# A minibinder against a Bacillota N-acetyltransferase

The starting design was a 63-residue minibinder that lay along a strand of its target, an N-acetyltransferase from Bacillota, and reached across to a neighbouring helix. All structures and shifts in binding described here came from a model's predictions, not from measurement.

Target sequence: MIITTSRWYQDLDVCKQVDNRDKPYDTELLHSMYDYLCAHGDCYYIEYNGVLVGDVSLRDSGEIAIVICKEYQNKHIGRRCVIDMLKLAKEKEMAKVTANIYSFNAQSRRMFLSVGFRQTDEEWYEYAL

Starting binder: MLERIRRMLRLILRRLRRRGGRIPRPYIDEEDGLIIVEVERDGRRFLVIVPFDAELDDIDEFR

Predicted complex (target, then binder):
């Protein structure tokens, strides 16, 4: 599969939202990241209407991370993907799911709250299963 | 479910099957107007999302 098509990590706004990062990801970093996520959980590419637009992961620890390219945010894609990860977590018999969301990422925080997560620390959110 | 949604699902599944891999079961999110299909292909996993208002010709074009 073509990791080099993960163009959403070339958008500086997205890089800032995801990792508080001011530089785009290079191919080596992307490969290392996806290898880690796949080795320690489940990782999905997101295809919306034929276009690859992001990824979502559920770590074995129960931590969710989601990245959606800027042009496709606010189309309910992130909400749907998070809900699907909650289903997966329940199938894996996890007790809860967590998310780390930076304080400046108001859009992501609103989305996770809308799904039913509750804030448990300044940058941490939880959903009890 | 509208007849259009059923037709969309048939086109989406046909396209995804031509790509290969395992396609377990689609899901219809009526609240958000989305069709969701989980696909596993070449050791990679995908969440394939198609909105209800997608053009049917565009779906078929992703052959």
């Amino acid at each position: 599969m073509i990791i080099t098509t993960s163009r959403w990590y070339q958008d500086l706004d997205v890089c800032k939202q995801v990792d508080n990062r001011d530089k785009p990801y290079d191919t080596e970093l992307l490969h290392s990241m996806y290898d880690y996520l796949c080795a320690h959980g489940d990782c999905y590419y997101i295809e919306y209407n034929g276009v690859l637009v992001g990824d979502v992961s559920l770590r074995d620890s129960g931590e969710i991370a989601i990245v959606i390219c800027k042009e496709y945010q606010n189309k309910h894609i992130g909400r749907r993907c998070v809900i699907d990860m909650l289903k997966l977590a329940k199938e894996k018999e996890m007790a809860k799911v967590t998310a780390n969301i930076y304080s400046f990422n108001a859009q992501s925080r609103r989305m996770f709250l809308s799904v039913g997560f509750r804030q448990t620390d300044e940058e941490w959110y939880e959903y009890a299963l | 479910m509208l007849e259009r949604i059923r037709r969309m699902l048939r086109l989406i599944l046909r396209r995804l099957r031509r790509r290969g891999g395992r396609i377990p079961r689609p899901y219809i999110d009526e609240e958000d107007g989305l069709i969701i299909v989980e696909v596993e292909r070449d050791g990679r996993r995908f969440l394939v999302i198609v909105p209800f208002d997608a053009e049917l010709d565009d779906i078929d074009e992703f052959r």

The binder's third strand paired with the target through backbone hydrogen bonds, running from binder Arg45, Leu47 and Ile49 to target Tyr45, Glu47 and Asn49. On the first two binder strands, Tyr27, Asp29, Leu34 and Ile36 gathered around Arg80 of the target helix. Salt bridges joined binder arginines to target Asp42 and Glu47, and binder aspartates to target Arg79 and Arg80.

Each variant was made from the current lead, the best design up to that point, and compared with it.

## Leucine 47 to tryptophan and valine 48 to tyrosine

With leucine 47 changed to tryptophan and valine 48 to tyrosine, the target was predicted to be engaged less well than by the starting design. Trp47 kept the third strand's backbone bonds and its contacts with target Tyr44 and Cys81, and also reached Val56, Asp84 and Met85. Tyr48 lay against target Glu47, as valine had. The added bulk may have fitted poorly despite touching more of the target.

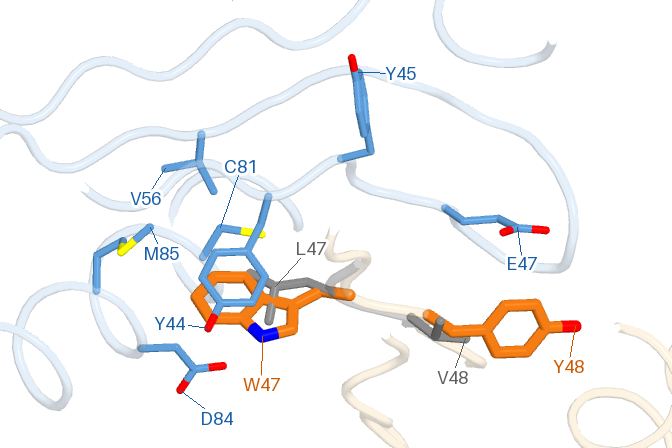
Leucine 47 to tryptophan and valine 48 to tyrosine, with old side chains gray, new ones orange, and target residues including Tyr44, Glu47 and Cys81 blue. Only one of the repeated predictions is pictured each time, with dashes for its possible hydrogen bonds; the discussion ignores those that don't recur across predictions.

## Aspartate 32 to tyrosine and alanine 54 to glycine

For two loop changes, aspartate 32 to tyrosine and alanine 54 to glycine, the predicted binding outlook was negative. Tyr32 rested on target His76 and Arg79 but could not form the aspartate's salt bridge to Arg79. Gly54 gave up a glancing contact with target Asn49. The lost charge, a more flexible loop, or both could have been responsible.

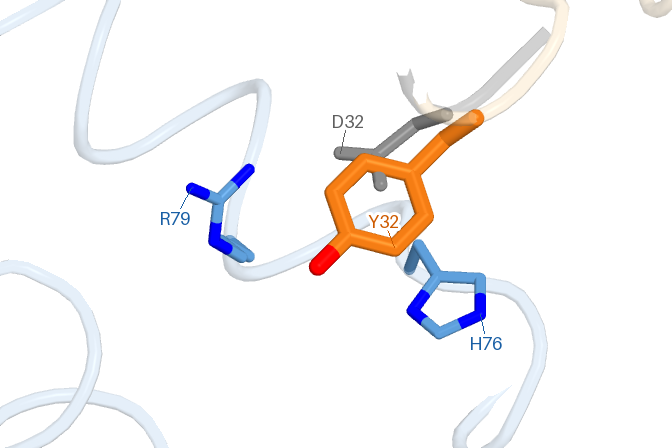
Aspartate 32 to tyrosine, beside target His76 and Arg79.

## Alanine 54 to serine

Alanine 54 was changed to serine, and predicted affinity worsened. The new hydroxyl turned a faint contact with target Asn49 into a hydrogen bond, and binder Tyr27 gained one to target Asp84. These gains did not explain the result.

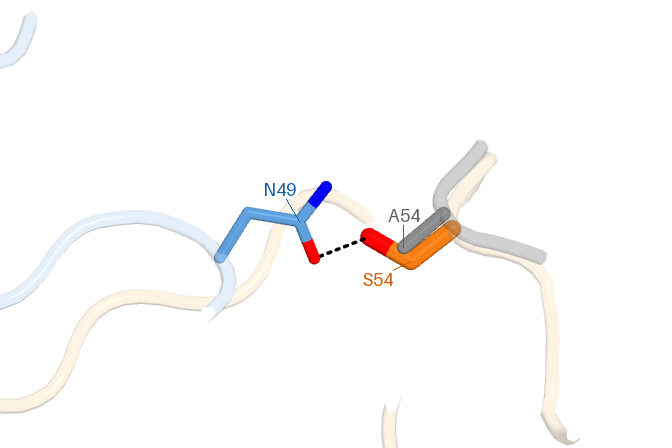
Alanine 54 to serine, beside target Asn49.

## Leucine 34 to phenylalanine and leucine 47 to isoleucine

Bearing the changes leucine 34 to phenylalanine and leucine 47 to isoleucine, the binder was predicted to bind more strongly, and it became the current lead. On the second strand, Leu34 had touched only target Arg80, whereas Phe34 also reached Tyr48 and His76. Ile47 kept the leucine's partners. Binder Tyr27 traded target Arg80 for a hydrogen bond to Asp84, while binder Glu38 left target Tyr44 and lay near the like-charged Asp84.

The broad ring plausibly covered its patch better, and β-branched isoleucine generally suits a strand, but the two contributions could not be separated.

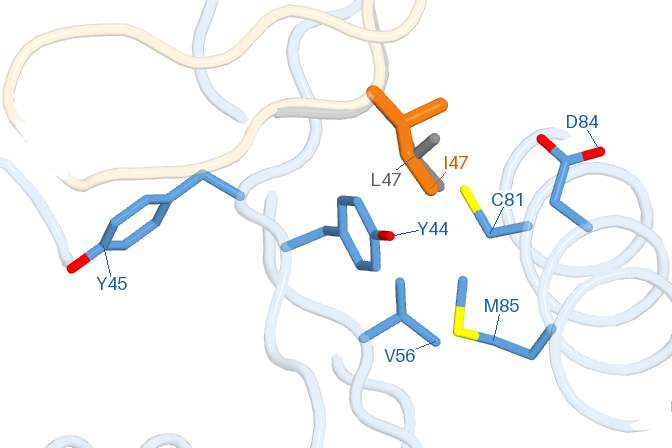
Leucine 47 to isoleucine, among target residues including Tyr44, Cys81 and Asp84.

## Isoleucine 49 to leucine

The isoleucine 49 to leucine variant was set against the new lead, and its modelled binding was inferior. Leu49 retained the backbone bonds to target Glu47 and Asn49 and the contact with Arg80, but lost Tyr48. Since the two side chains are isomers, shape seemed to matter at this point on the third strand.

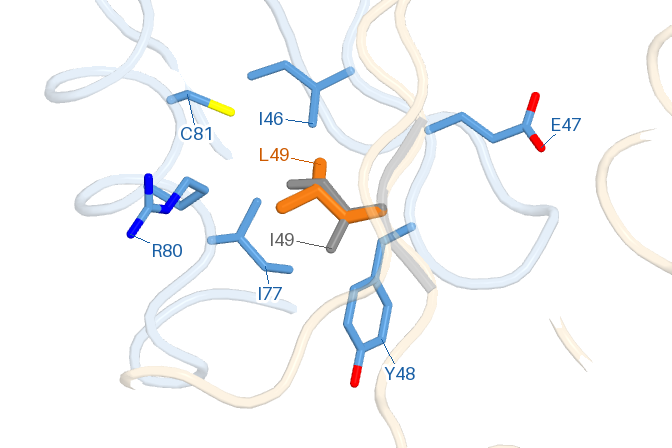
Isoleucine 49 to leucine, near target Glu47, Tyr48 and Arg80.

## Glutamate 31 to tryptophan and phenylalanine 34 to glutamate

Computed against the current lead, glutamate 31 to tryptophan with phenylalanine 34 to glutamate was strongly negative for binding. Loop residue Glu31 had formed a salt bridge with target Arg79, while Trp31 found no lasting partner. Glu34 paired with target Arg80 but surrendered the ring's packing against Tyr48, His76 and Arg80. The new charge pair apparently could not offset the combined losses.

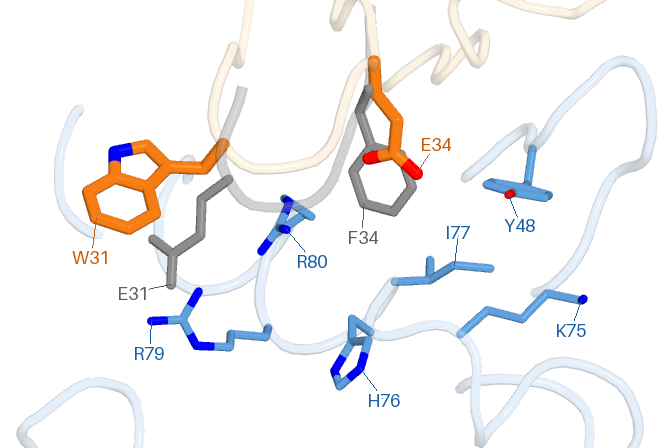
Glutamate 31 to tryptophan and phenylalanine 34 to glutamate, near target Tyr48, His76, Arg79 and Arg80.

## Isoleucine 36 to tyrosine and phenylalanine 46 to tyrosine

With isoleucine 36 and phenylalanine 46 both changed to tyrosine, predicted engagement was poorer than for the current lead. Tyr36, on the second strand, stayed against target Arg80 and hydrogen-bonded to Asp84, while binder Tyr27 lost its own bond to that residue. Tyr46, on the third strand, kept target Tyr45 but lost Leu52. Competition for Asp84 and reduced nonpolar packing were both possible causes.

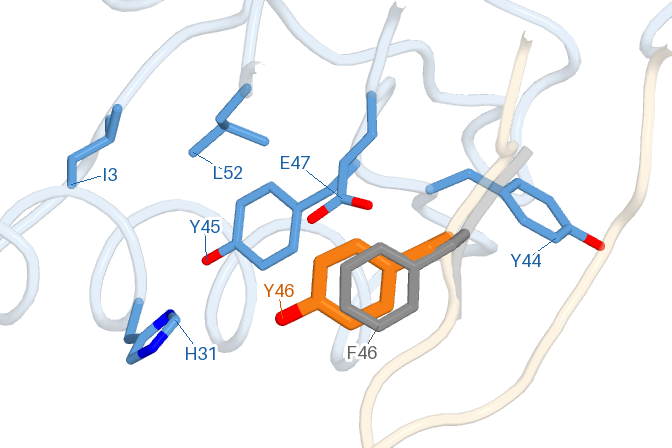
Phenylalanine 46 to tyrosine, with target residues including Tyr45 and Leu52.

## Tyrosine 27 to phenylalanine

For tyrosine 27 to phenylalanine, the computed binding outlook was neutral, and the lead stayed as it was. Without its hydroxyl, this first-strand ring lost the hydrogen bond to target Asp84 and settled against Arg80. Either that bond contributed little or the new packing made up for it.

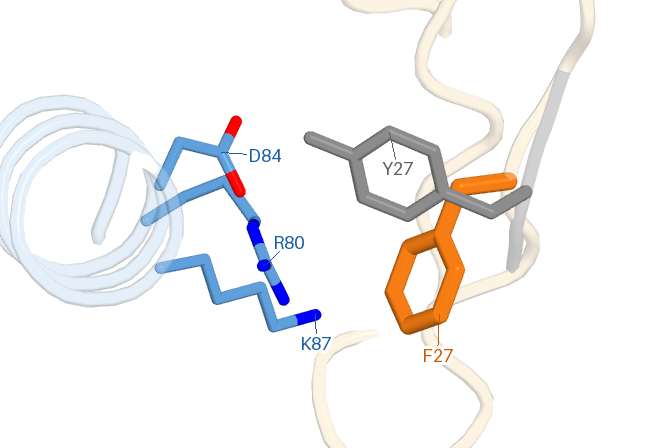
Tyrosine 27 to phenylalanine, beside target Arg80, Asp84 and Lys87.

## Proline 26 to alanine

Proline 26 was changed to alanine, and predicted affinity improved, making this variant the current lead. Neither residue made sustained contact with the target. Elsewhere, binder Arg25 gained a salt bridge to target Glu91, and binder Glu31 and Asp32 gained bridges to target Arg80. Binder Arg19 lost its bridge to target Glu47, and binder Ile49 its contact with Arg80.

The effect was presumably indirect. Proline restricts the backbone and lacks an amide hydrogen, so its removal may have let the first strand and adjoining loops sit better against the target helix.

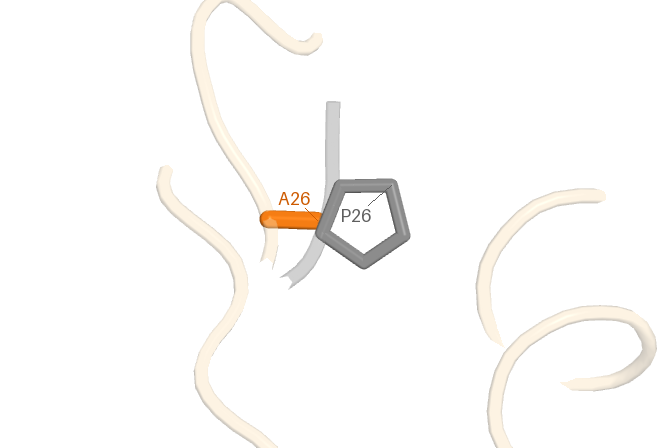
Proline 26 to alanine, with no target residue near enough to be drawn.

## Phenylalanine 62 to methionine

Bearing the change phenylalanine 62 to methionine, the binder was expected to bind with about the same strength, and the change was not kept. In the current lead, Phe62 only grazed target Glu47, and Met62 had no regular partner. This position near the chain's end appeared to contribute little.

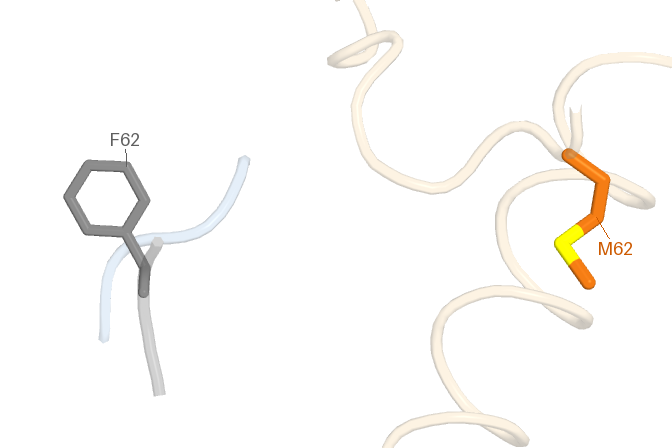
Phenylalanine 62 to methionine, with the old binder laid onto the new pose and no target residue close enough to show.

## Phenylalanine 34 to glutamate and arginine 45 to lysine

The variant combining phenylalanine 34 to glutamate with arginine 45 to lysine was inferior to the current lead in predicted binding. Lys45 preserved the arginine's salt bridge to target Asp42, its packing against Tyr44 and its backbone bond to Tyr45. Glu34 merely brushed target Tyr48, Lys75 and Arg80, and binder Glu31 lost its bridges to target Arg79 and Arg80. Loss of the ring was the likelier cause, although it was not tested alone.

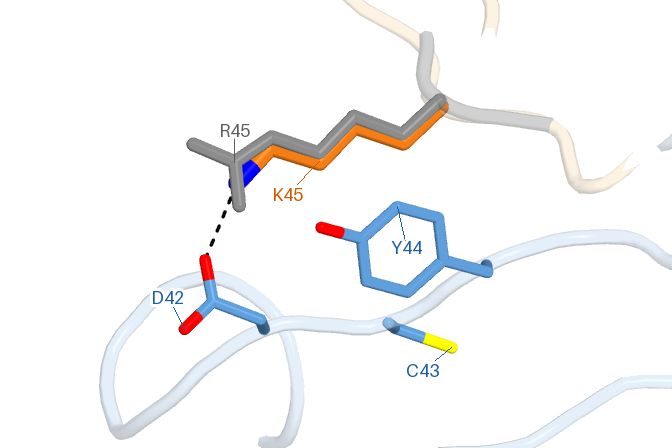
Arginine 45 to lysine, beside target Asp42, Cys43 and Tyr44.

## Phenylalanine 46 to tyrosine and isoleucine 49 to histidine

Computed against the current lead, phenylalanine 46 to tyrosine with isoleucine 49 to histidine was negative for binding. This time Tyr46 held both target Tyr45 and Leu52. His49 kept the isoleucine's contacts, reached target Ile77 and added a hydrogen bond to the backbone of target Glu47. However, binder Phe34 parted from target Arg80, and binder Ile47 from target Cys81. A polar ring at position 49 may have disturbed the packing around it, though Tyr46 could also have contributed.

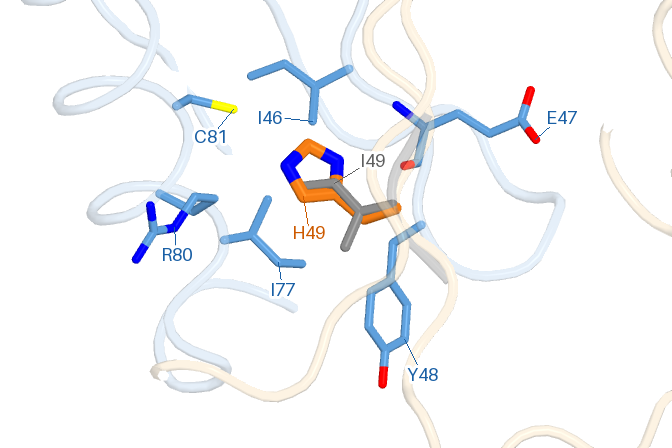
Isoleucine 49 to histidine, near target Glu47, Tyr48, Ile77 and Arg80.

## Phenylalanine 34 to glutamate and isoleucine 47 to leucine

With phenylalanine 34 changed to glutamate and isoleucine 47 to leucine, modelled engagement fell below that of the current lead. Glu34 replaced the aromatic packing with a salt bridge to target Arg80, while binder Glu31 again lost its bridges. Leu47 kept the strand pairing and target Cys81 but exchanged Tyr44 for Asp84. An acid at position 34 once more seemed a poor substitute for the ring, despite the positive charge nearby.

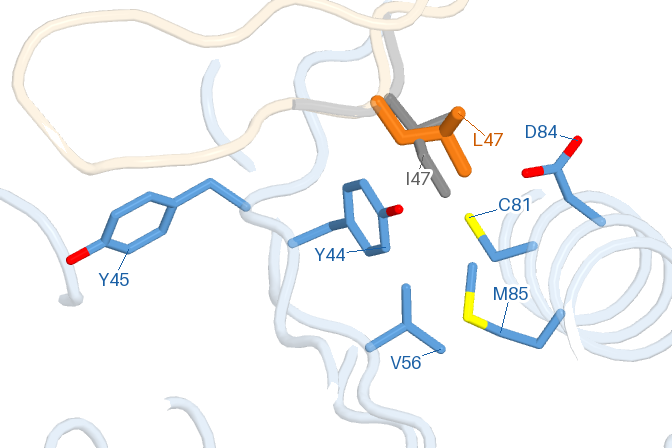
Isoleucine 47 to leucine, near target Tyr44, Cys81 and Asp84.

## Phenylalanine 34 to leucine and isoleucine 47 to glutamate

For phenylalanine 34 to leucine with isoleucine 47 to glutamate, the predicted binding outlook was strongly negative. Leu34 touched only target Arg80, leaving Tyr48 and His76. The binder's new Glu47 maintained the backbone bonds but lay against target Tyr44, Cys81 and the similarly charged Asp84. Repulsion, along with the cost of drawing a carboxylate away from water, probably added to the loss.

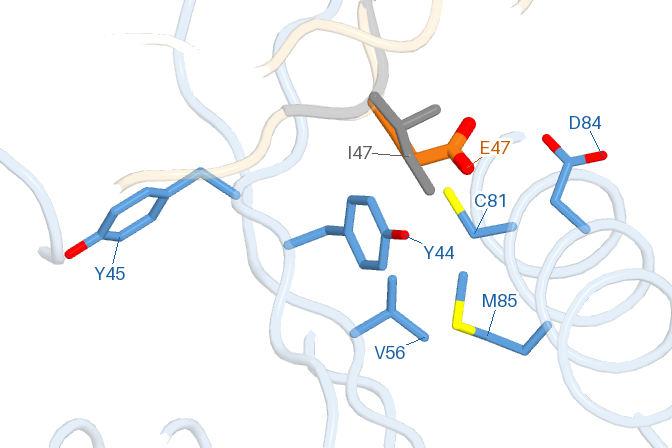
Isoleucine 47 to glutamate, near target Tyr44, Cys81 and Asp84.

## Phenylalanine 34 to leucine and isoleucine 47 to leucine

Phenylalanine 34 and isoleucine 47 were both returned to leucine, and predicted affinity worsened. Leu47 matched the isoleucine's contacts, while Leu34 again reached only target Arg80. The pairing of Phe34 and Ile47 thus remained useful with Ala26 present. This variant differed from the preceding one only at position 47, so its smaller decline showed that glutamate fared worse there than leucine.

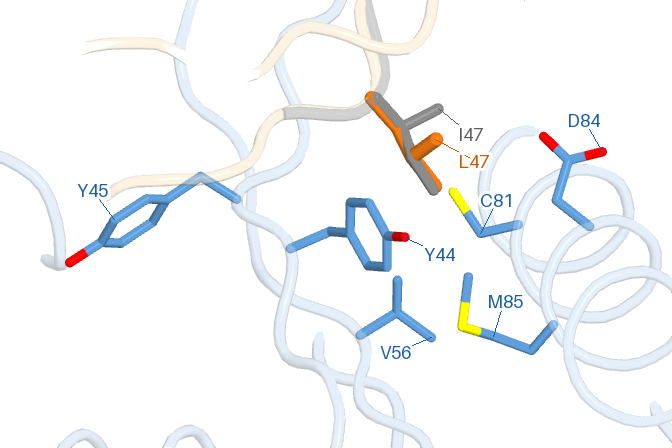
Isoleucine 47 to leucine, among target residues including Tyr44, Val56, Cys81 and Met85.

## Isoleucine 23 to valine

Bearing the change isoleucine 23 to valine, the binder had essentially unchanged predicted binding strength, and the lead was retained. Neither side chain at this loop position stayed in contact with the target. Binder Glu31 lost its bridge to target Arg80, suggesting that this particular pairing was dispensable.

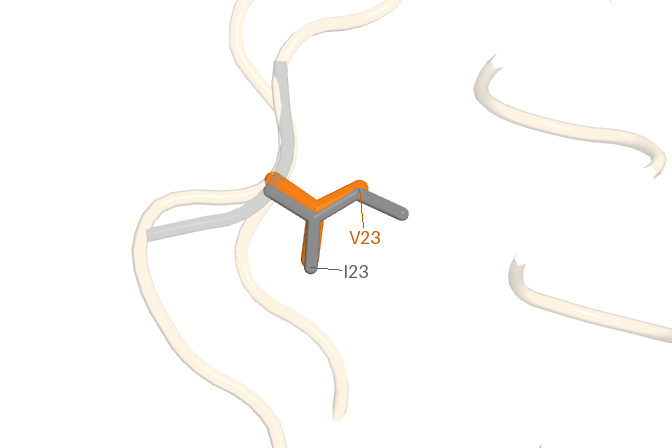
Isoleucine 23 to valine, with no target residue close enough to appear.

## Isoleucine 59 to valine and phenylalanine 62 to methionine

Set against the current lead, the variant with isoleucine 59 to valine and phenylalanine 62 to methionine was about equal in computed binding and was not carried forward. Marginal contacts with target Gly50 and Glu47, respectively, disappeared. The binder's tail again looked peripheral.

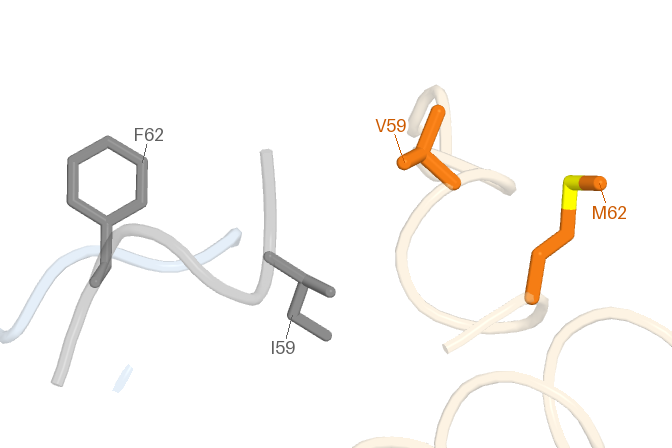
Isoleucine 59 to valine and phenylalanine 62 to methionine, with the old binder laid onto the new pose and no target residue near enough to draw.

## Arginine 44 to lysine

Computed against the current lead, arginine 44 to lysine was flat for binding, and arginine was retained. Both residues leaned from the third strand onto target Tyr45, a contact that either long, basic side chain could apparently supply.

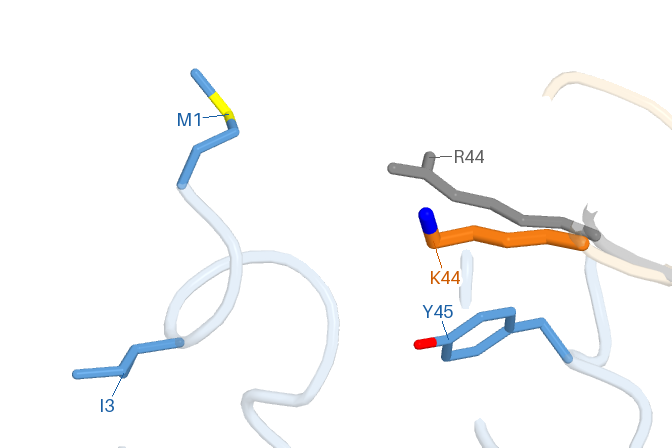
Arginine 44 to lysine, beside target Met1, Ile3 and Tyr45.

## The final design

The best design carried proline 26 to alanine, leucine 34 to phenylalanine and leucine 47 to isoleucine. It was predicted to bind far better than the starting design, and its interface was modelled with confidence.

Final binder: MLERIRRMLRLILRRLRRRGGRIPRAYIDEEDGFIIVEVERDGRRFIVIVPFDAELDDIDEFR

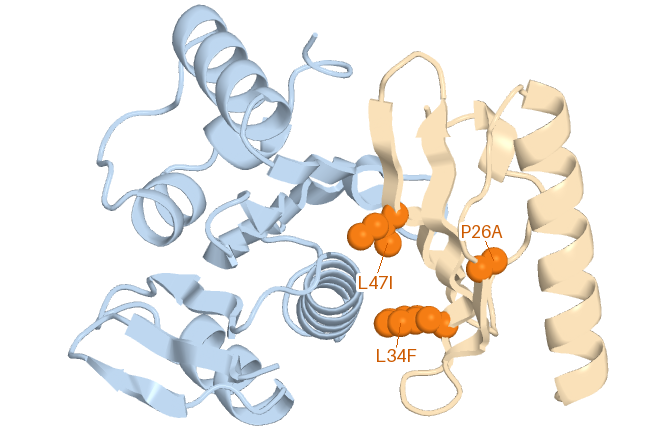
The whole final complex, with the target pale blue, the binder pale orange and side chains that differ from the start shown as orange spheres.

## What the target wants from a binder

The predictions favored a strand paired to the target through the backbone of binder positions 45, 47 and 49, with compact, branched isoleucines at 47 and 49. Alongside Ile47, they favored phenylalanine at 34, spanning target Tyr48, His76 and Arg80. Alanine was preferred to proline at 26, even without direct contact. The best design also kept acids at 29, 31 and 32 facing target Arg79 and Arg80, a basic residue at 45 facing target Asp42, and nonpolar side chains at 36 and 46. Conservative changes at binder positions 23, 27, 44, 59 and 62 made little difference.

The clearest things to avoid in the binder were glutamate at 47, leucine at 49 and serine at 54. The predictions also went against glutamate at 34, tryptophan at 31 or 47, histidine at 49, glycine at 54 and tyrosine at 32, 36, 46 or 48, though each was tried only with another change. Overall, they favored well-fitted nonpolar side chains bordered by complementary charges, and an extra hydrogen bond or salt bridge was no guarantee of stronger predicted binding.